Engineer: A phenylalanine on a helix marks this site on Cmr5, a CRISPR type III-B/RAMP module-associated protein from Bacillota.

The target sequence is: MKTTRVGIENGRATFAFEAVKKAKEGGVKDFKAYRSYVKKMPSLIQVNGFGQALAFCFQKGKEYDAIYSTLRDWLKEKYKDKFKDKEFVEVVISLSSAEYRAWTMEALALLNWMRKFADGMAKQGE

The starting nanobody is: EVQLVESGGGLVQPGGSLRLSCAASGFSLADISLIGWVRRAPGKGEELVARILVSLSITSYADSVKGRFTISADISKNTAYLQMNSLRVEDTAVYYCAKGAGSLGDLLGGESYWGQGTLVTVSS

Predicted structure:
């Protein structure tokens, strides 16, 4: 049974909020670093491309791994059949040009919400 | 049937080296995305030690082992390795080879497959 509850932007804001909340509540060891990295991600994607930015996150692990996993899980909800038996960065580098651009825009849209929530939650923790 | 068999564990002094092997059978390493090593130390949770994205040869390590451990895969032998150098007492643990299951590889997730483990003891 497929049940859809639509929040702002098809649930994007809600998904981003829950991901950042999980990170704040112990999902990462260093939330300050996580916040900083979330804020840097759009530039990493624009300068290096989405696939290269994801490979970087995979290699770095730690707080970057949380960001990598959040983007993966969001895109998997929308495009489950594309993932099959492949790792997220493998999927992204095999996309058609049109798909690659669409997924890049979706990732940037999610990151925009993540950045806003990470900023808000950092102030609450003070 | 799918099997991952770890070997190479044992007792070693601090500063020493060990090489762990993970022999895969029932599937080819060329057909999976992600393989790696997870460890369990007494009284501690599970820690992802190292992982390799086989198709792209991209590696990732826990901070606690960076610069000391090296993961690799030899597709012709269907075997993954963990070279452990400059071993410390805190590296004492049971080491498990793990592969990602199904659609997405997460070596600590419920969809992962783990071998039986090999004990590494670092002690004077």
């Amino acid at each position: 049974m497929k049940t859809t509850r639509v929040g702002i932007e098809n649930g994007r804001a809600t998904f981003a909020f829950e991901a950042v909340k999980k990170a704040k509540e112990g999902g990462v060891k260093d939330f300050k670093a996580y916040r900083s990295y979330v804020k840097k991600m759009p530039s990493l994607i624009q300068v290096n491309g989405f696939g290269q930015a994801l490979a970087f996150c995979f290699q770095k692990g730690k707080e970057y791994d949380a960001i990598y996993s959040t983007l993966r899980d969001w895109l998997k909800e929308k495009y489950k059949d594309k993932f099959k038996d492949k790792e997220f960065v493998e999927v992204v580098i095999s996309l058609s040009s049109a798909e690659y651009r669409a997924w890049t825009m979706e990732a940037l849209a999610l990151l925009n919400w993540m950045r806003k929530f990470a900023d808000g939650m950092a102030k609450q923790g003070e | 049937e799918v099997q991952l068999v770890e070997s190479g564990g044992g007792l070693v002094q601090p500063g020493g080296s060990l090489r762990l092997s993970c022999a895969a059978s029932g599937f080819s390493l060329a057909d999976i995305s992600l393989i790696g090593w997870v460890r369990r130390a007494p009284g501690k949770g599970e820690e992802l030690v190292a992982r390799i994205l086989v198709s792209l040869s991209i590696t990732s390590y826990a901070d606690s082992v960076k610069g000391r451990f090296t993961i690799s895969a030899d597709i012709s032998k269907n075997t993954a390795y963990l070279q452990m150098n400059s071993l410390r007492v805190e590296d004492t643990a049971v080491y498990y080879c793990a592969k990602g299951a199904g659609s997405l590889g997460d070596l600590l997730g419920g969809e992962s497959y783990w071998g039986q483990g090999t004990l590494v003891t670092v002690s004077s």

How do they meet?

Analyst: That phenylalanine is target F58, and binder L34, R51, L53, I58 and S60 gather around it. Numbering runs sequentially along each chain, without an antibody scheme. Every structure and binding outcome here is a computed prediction, not an assay measurement.

Engineer: In the binder's CDR2, R51 lies against target F58, hydrogen-bonds to its backbone and forms a salt bridge with target D65, while S55 hydrogen-bonds to target E90. Is R51->Y + S55->R affinity-enhancing, affinity-reducing or neutral?

Analyst: Strongly affinity-reducing in the prediction, with no reliable bound arrangement. Losing the salt bridge or crowding E90 could be responsible. The starting design remains the baseline, the best so far, on which each step builds.

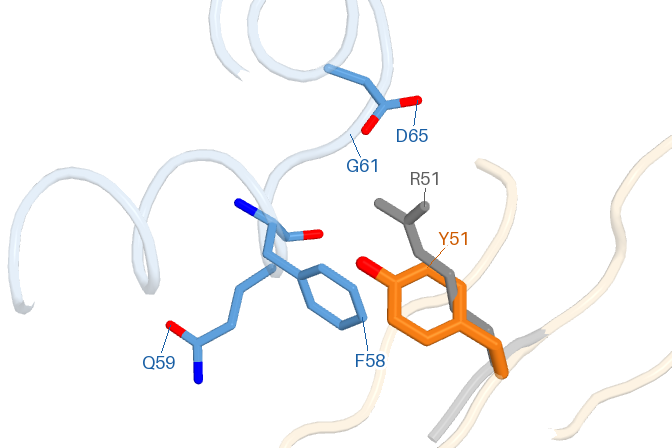
R51->Y is overlaid on the earlier pose near target F58 and D65, with the old side chain gray, the new one orange and target residues blue. The close-ups each come from a single predicted structure, whose polar contacts are dashed; only those that persist from model to model count as bonds in the text.

Engineer: In CDR3, L104 rests on target R72 and E111 has no lasting contact. Would L104->S + E111->D make binding worse or better?

Analyst: Neither, as modelled, so the baseline stays. Binder S104 grazes target E87, and binder S103 now meets target F83. The leucine seems dispensable.

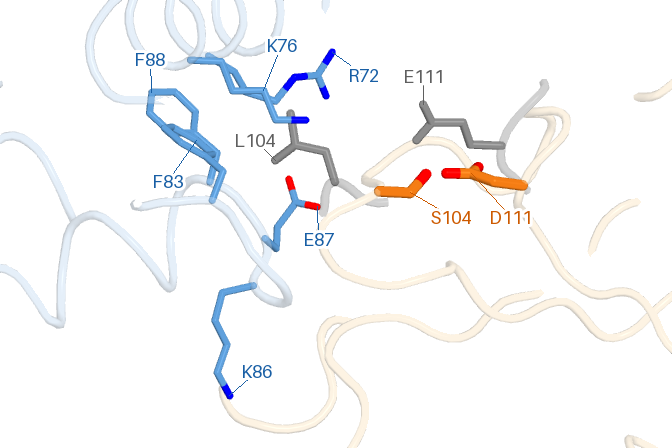
L104->S + E111->D is shown with target R72, F83 and E87.

Engineer: CDR2's L53 touches target F58, E87 and E90, and binder I58 touches target F58 and Q59. How does L53->K + I58->Q compare with the baseline?

Analyst: It probably underperforms by a wide margin, and its placement is uncertain. Both replacements put polar groups beside the F58 ring, which likely prefers hydrocarbon neighbours.

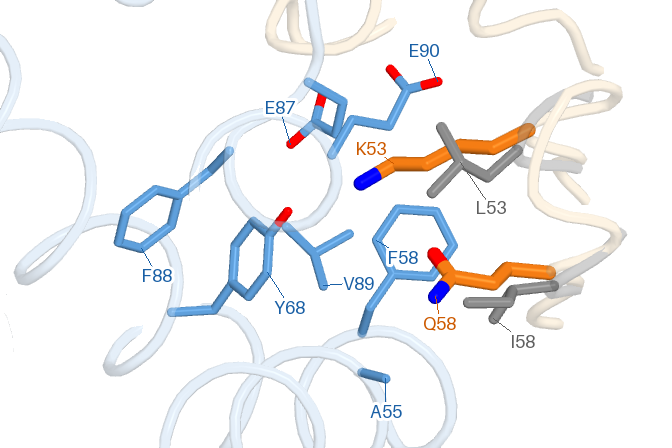
L53->K + I58->Q is overlaid on the earlier pose near target F58, E87 and E90.

Engineer: CDR1's S33 hydrogen-bonds to target E90, CDR2's L56 sits against target I93, and CDR3's S103 brushes target K76. Does S33->Y + L56->M + S103->K improve binding, or is it a liability?

Analyst: It's a severe predicted liability, leaving no dependable complex. Tyrosine may be too large for the serine's place, but the replacements can't be separated.

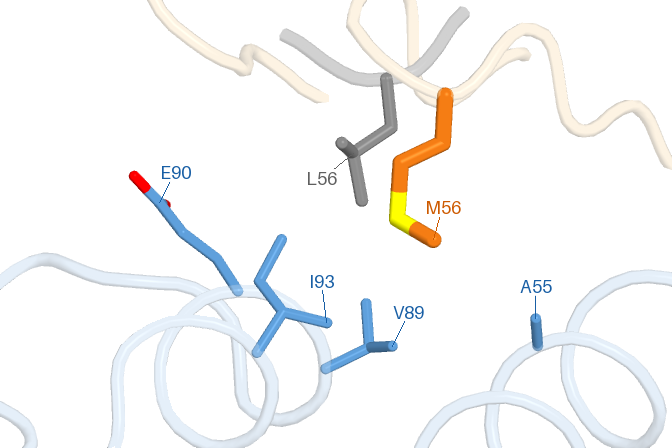
L56->M is shown with target V89, E90 and I93.

Engineer: Binder S33 bonds to target E90, binder R51 engages target F58 and D65, and binder I58 meets target F58 and Q59. How would you classify S33->T + R51->K + I58->P?

Analyst: As sharply reducing predicted affinity, with no trustworthy pose. Lysine keeps the charge but lacks arginine's flat hydrogen-bonding group, and proline may distort the backbone. Threonine could also contribute.

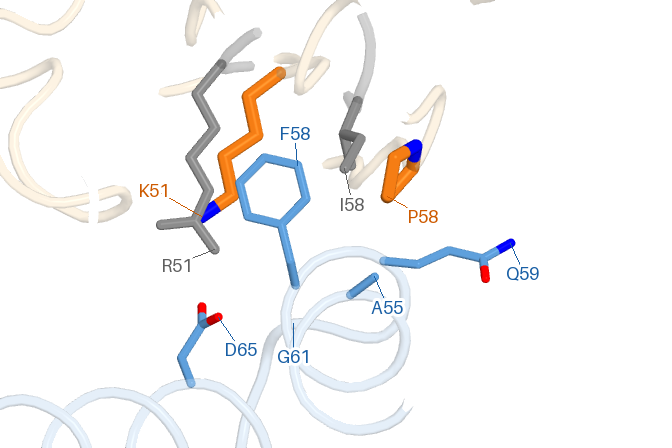
R51->K + I58->P is shown with target F58, Q59 and D65.

Engineer: CDR1's L34 contacts target F58, while binder S103 skims target K76 and binder L104 leans on target R72. Would L34->V + S103->W + L104->Y bind worse or better?

Analyst: About equally, by prediction, so it isn't kept. Valine still reaches F58, tryptophan lies against K76, and tyrosine only brushes target R72 and E87. Binder I58 also picks up target A55. Added contact apparently doesn't guarantee a gain.

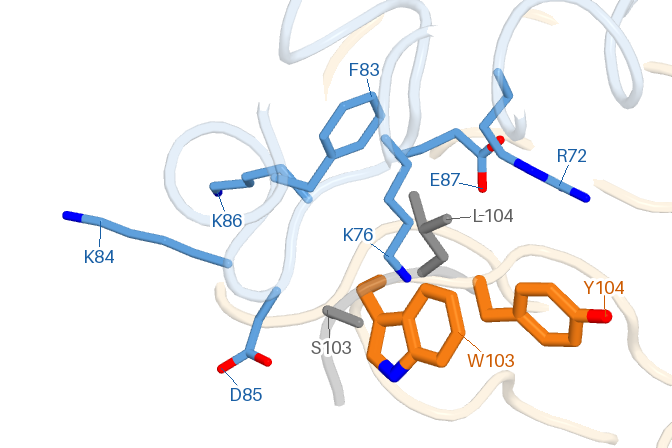
S103->W + L104->Y is shown with target R72, K76 and E87.

Engineer: Binder I58 sits against target F58 and Q59, and CDR3's A101 has no steady partner. Evaluate I58->L + A101->G against the baseline.

Analyst: It probably outperforms it, and both replacements carry forward. Leucine keeps those contacts and adds target A55, while glycine stays unengaged. Leucine's branching may fit this patch better, though glycine could help by freeing the loop.

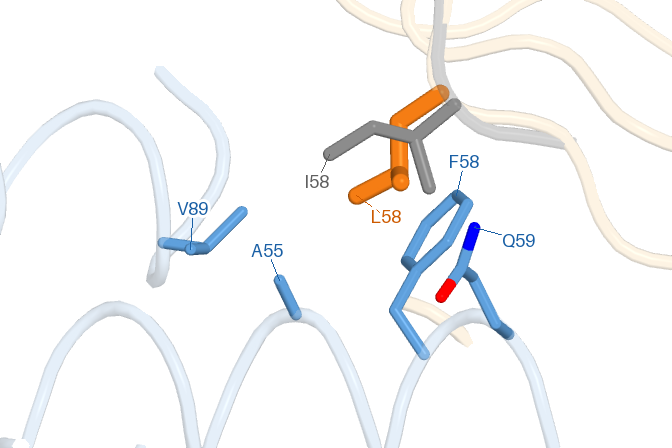
I58->L is shown with target A55, F58 and Q59.

Engineer: Binder L53 lies across target F58, E87 and E90, and binder L104 now only grazes target R72 and E87. Is L53->N + L104->Y an improvement or a liability?

Analyst: A predicted liability, so it is dropped. Asparagine keeps F58 and hydrogen-bonds to E87 but loses E90. Tyrosine settles against target R72 and K76, and binder S33 loses a bond to target D85's backbone. Since this tyrosine also appears in a neutral step, reduced nonpolar packing at binder position 53 is the likelier cause.

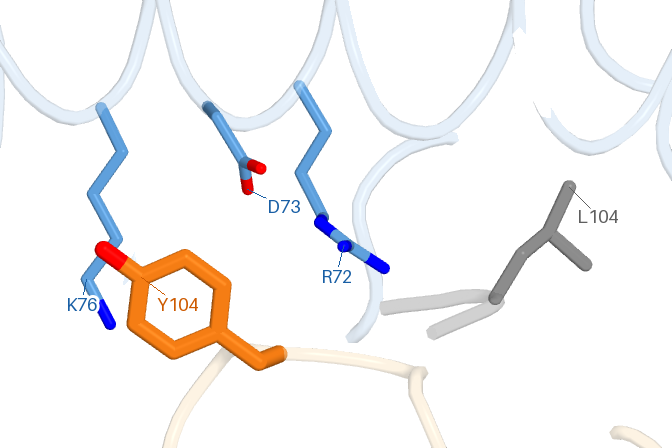
L104->Y is shown near target R72 and K76, with the old binder overlaid on the new pose.

Engineer: In the baseline, binder S33 bonds to target E90 and the backbone of target D85 and E87. Binder R51 still holds target F58 and D65. Does S33->E + R51->I enhance affinity, reduce it or leave it alone?

Analyst: It greatly reduces expected affinity, and no convincing pose emerges. Glutamate would bring negative charge to an acidic patch, and isoleucine cannot pair with D65. Either might be enough.

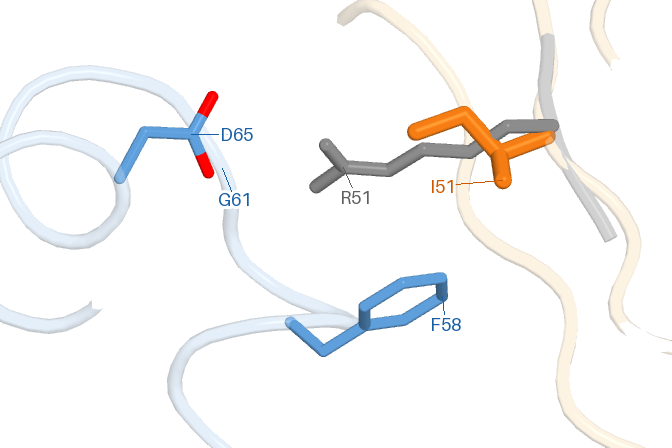
R51->I is overlaid on the earlier pose near target F58, G61 and D65.

Engineer: CDR2's V54 makes no stable contact, and binder L104 lightly touches target R72 and E87. Would V54->I + L104->D be worse or better?

Analyst: Neither, according to the prediction, and the baseline stands. A backbone hydrogen bond links the aspartate to R72, but binder L56 loses contact with target E90, and binder S60 with target Q59. These changes may cancel.

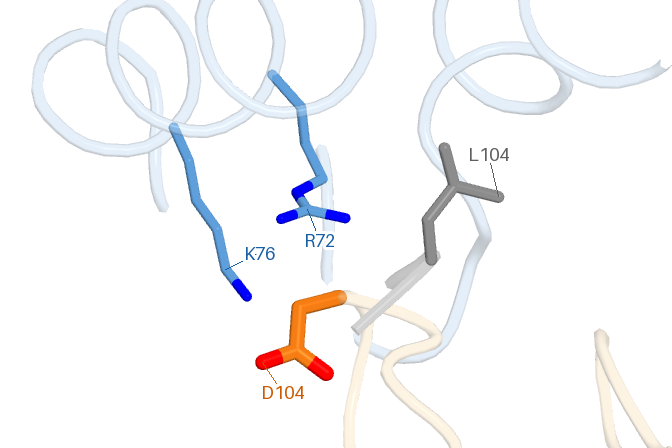
L104->D is shown near target R72 and K76, with the old binder overlaid on the new pose.

Engineer: Binder L53 nestles among target F58, E87 and E90, while CDR2's T59 just reaches target F58 and Q59. How does L53->Y + T59->R compare?

Analyst: It probably falls far below the baseline, with no secure placement. Tyrosine may overfill the leucine's space, although the long, charged arginine could also interfere.

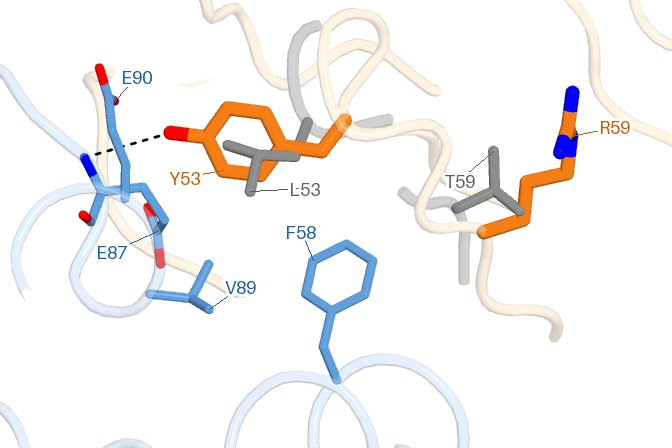
L53->Y + T59->R is shown with target F58, E87 and E90.

Engineer: Binder L53 has those same partners, and CDR3's G100 has no regular one. Does L53->I + G100->K help binding or hurt it?

Analyst: It improves predicted binding and becomes the baseline. Isoleucine retains target F58, E87 and E90, and lysine adds a salt bridge to E87. That charge pairing is a plausible reason, but isoleucine's shape may contribute.

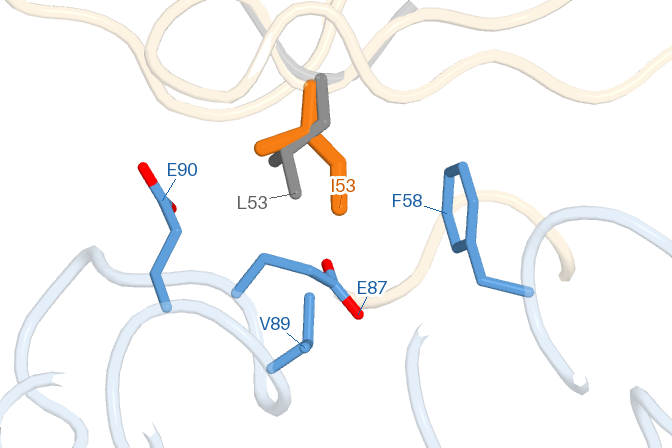
L53->I is shown with target F58, E87 and E90.

Engineer: Binder I53 now fills that space, binder K100 pairs with target E87, and binder E111 remains unengaged. How would you classify I53->L + K100->P + E111->D?

Analyst: Affinity-reducing, as computed, so it isn't adopted. Leucine touches the same residues, proline loses the salt bridge, and aspartate finds no partner. This supports a role for the positive charge without isolating it, and proline may also constrain the loop.

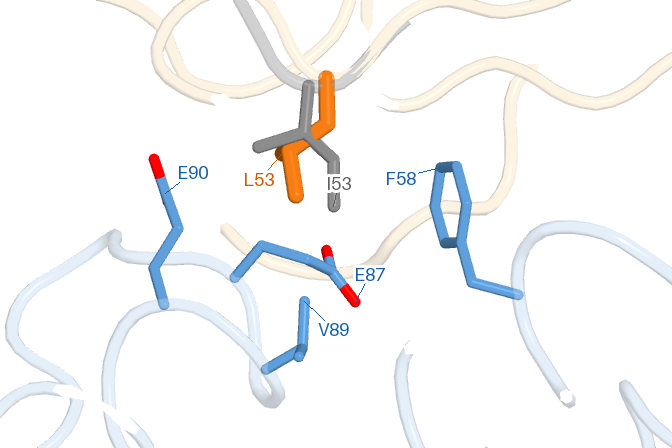
I53->L is shown with target F58, E87 and E90.

Engineer: Binder K100 bridges to target E87, whereas binder V54 and CDR3's G102 have no persistent contacts. Would V54->I + K100->R + G102->K make binding worse or better?

Analyst: Better, in the prediction, and all three are kept. Arginine maintains the bridge, the other new residues stay unengaged, and binder L104 gains target F83. Arginine's geometry or extra positive charge near the acidic patch might help, but the contacts don't settle it.

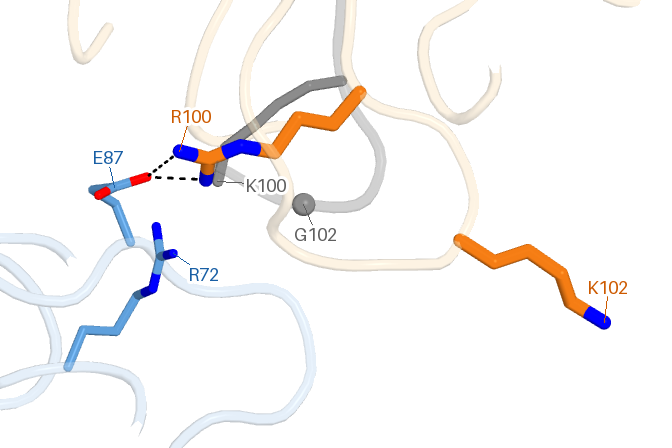
K100->R + G102->K is shown with target R72 and E87.

Engineer: Binder L34 and R51 both lie against target F58, and R51 also bonds to its backbone and pairs with target D65. Evaluate L34->E + R51->P.

Analyst: It probably underperforms the baseline badly, with no credible docking. Proline cannot reproduce arginine's bonds, and glutamate puts charge beside an aromatic ring, so both are suspect.

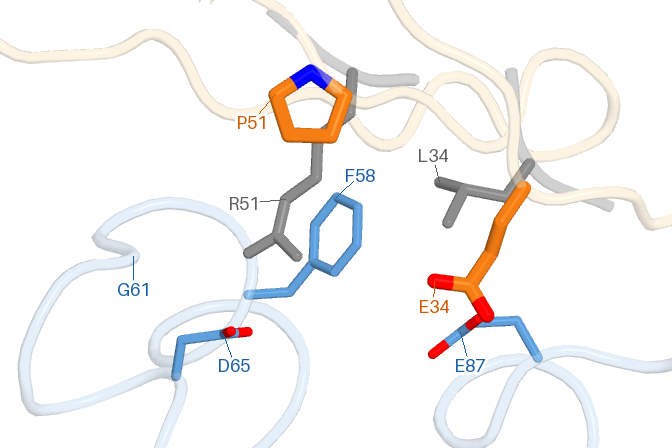
L34->E + R51->P is overlaid on the earlier pose near target F58, D65 and E87.

Engineer: Which design comes out best overall?

Analyst: The one carrying L53->I + V54->I + I58->L + G100->R + A101->G + G102->K. It is predicted to bind far better than the start, with a confidently modelled interface.

Its sequence is: EVQLVESGGGLVQPGGSLRLSCAASGFSLADISLIGWVRRAPGKGEELVARIIISLSLTSYADSVKGRFTISADISKNTAYLQMNSLRVEDTAVYYCAKRGKSLGDLLGGESYWGQGTLVTVSS

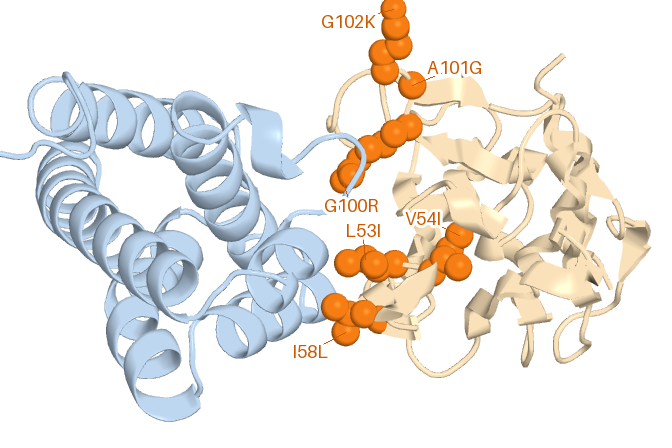
The whole final complex shows the target in pale blue and the binder in pale orange, with side chains that differ from the start as orange spheres.

Engineer: What does this target want from a binder?

Analyst: The predictions favor medium-sized aliphatic side chains around target F58, supplied by binder L34, I53 and L58, with binder L56 extending the packing to target V89 and I93.

They also favor keeping the surrounding polar contacts. Binder R51 and S60 bond to target F58's backbone, and the small binder residues S33 and S55 bond to target E90. Opposite charges meet where binder R51, R100 and framework D63 pair with target D65, E87 and K62, respectively. Binder S60 and D63 are never varied, so their value is inferred from contacts alone. Binder position 104 looks permissive.

The predictions disfavor variants that replace binder R51 or S33, put polar or aromatic residues at binder position 53, or put glutamine or proline at binder position 58. Every step combines replacements, so each of these preferences remains an inference.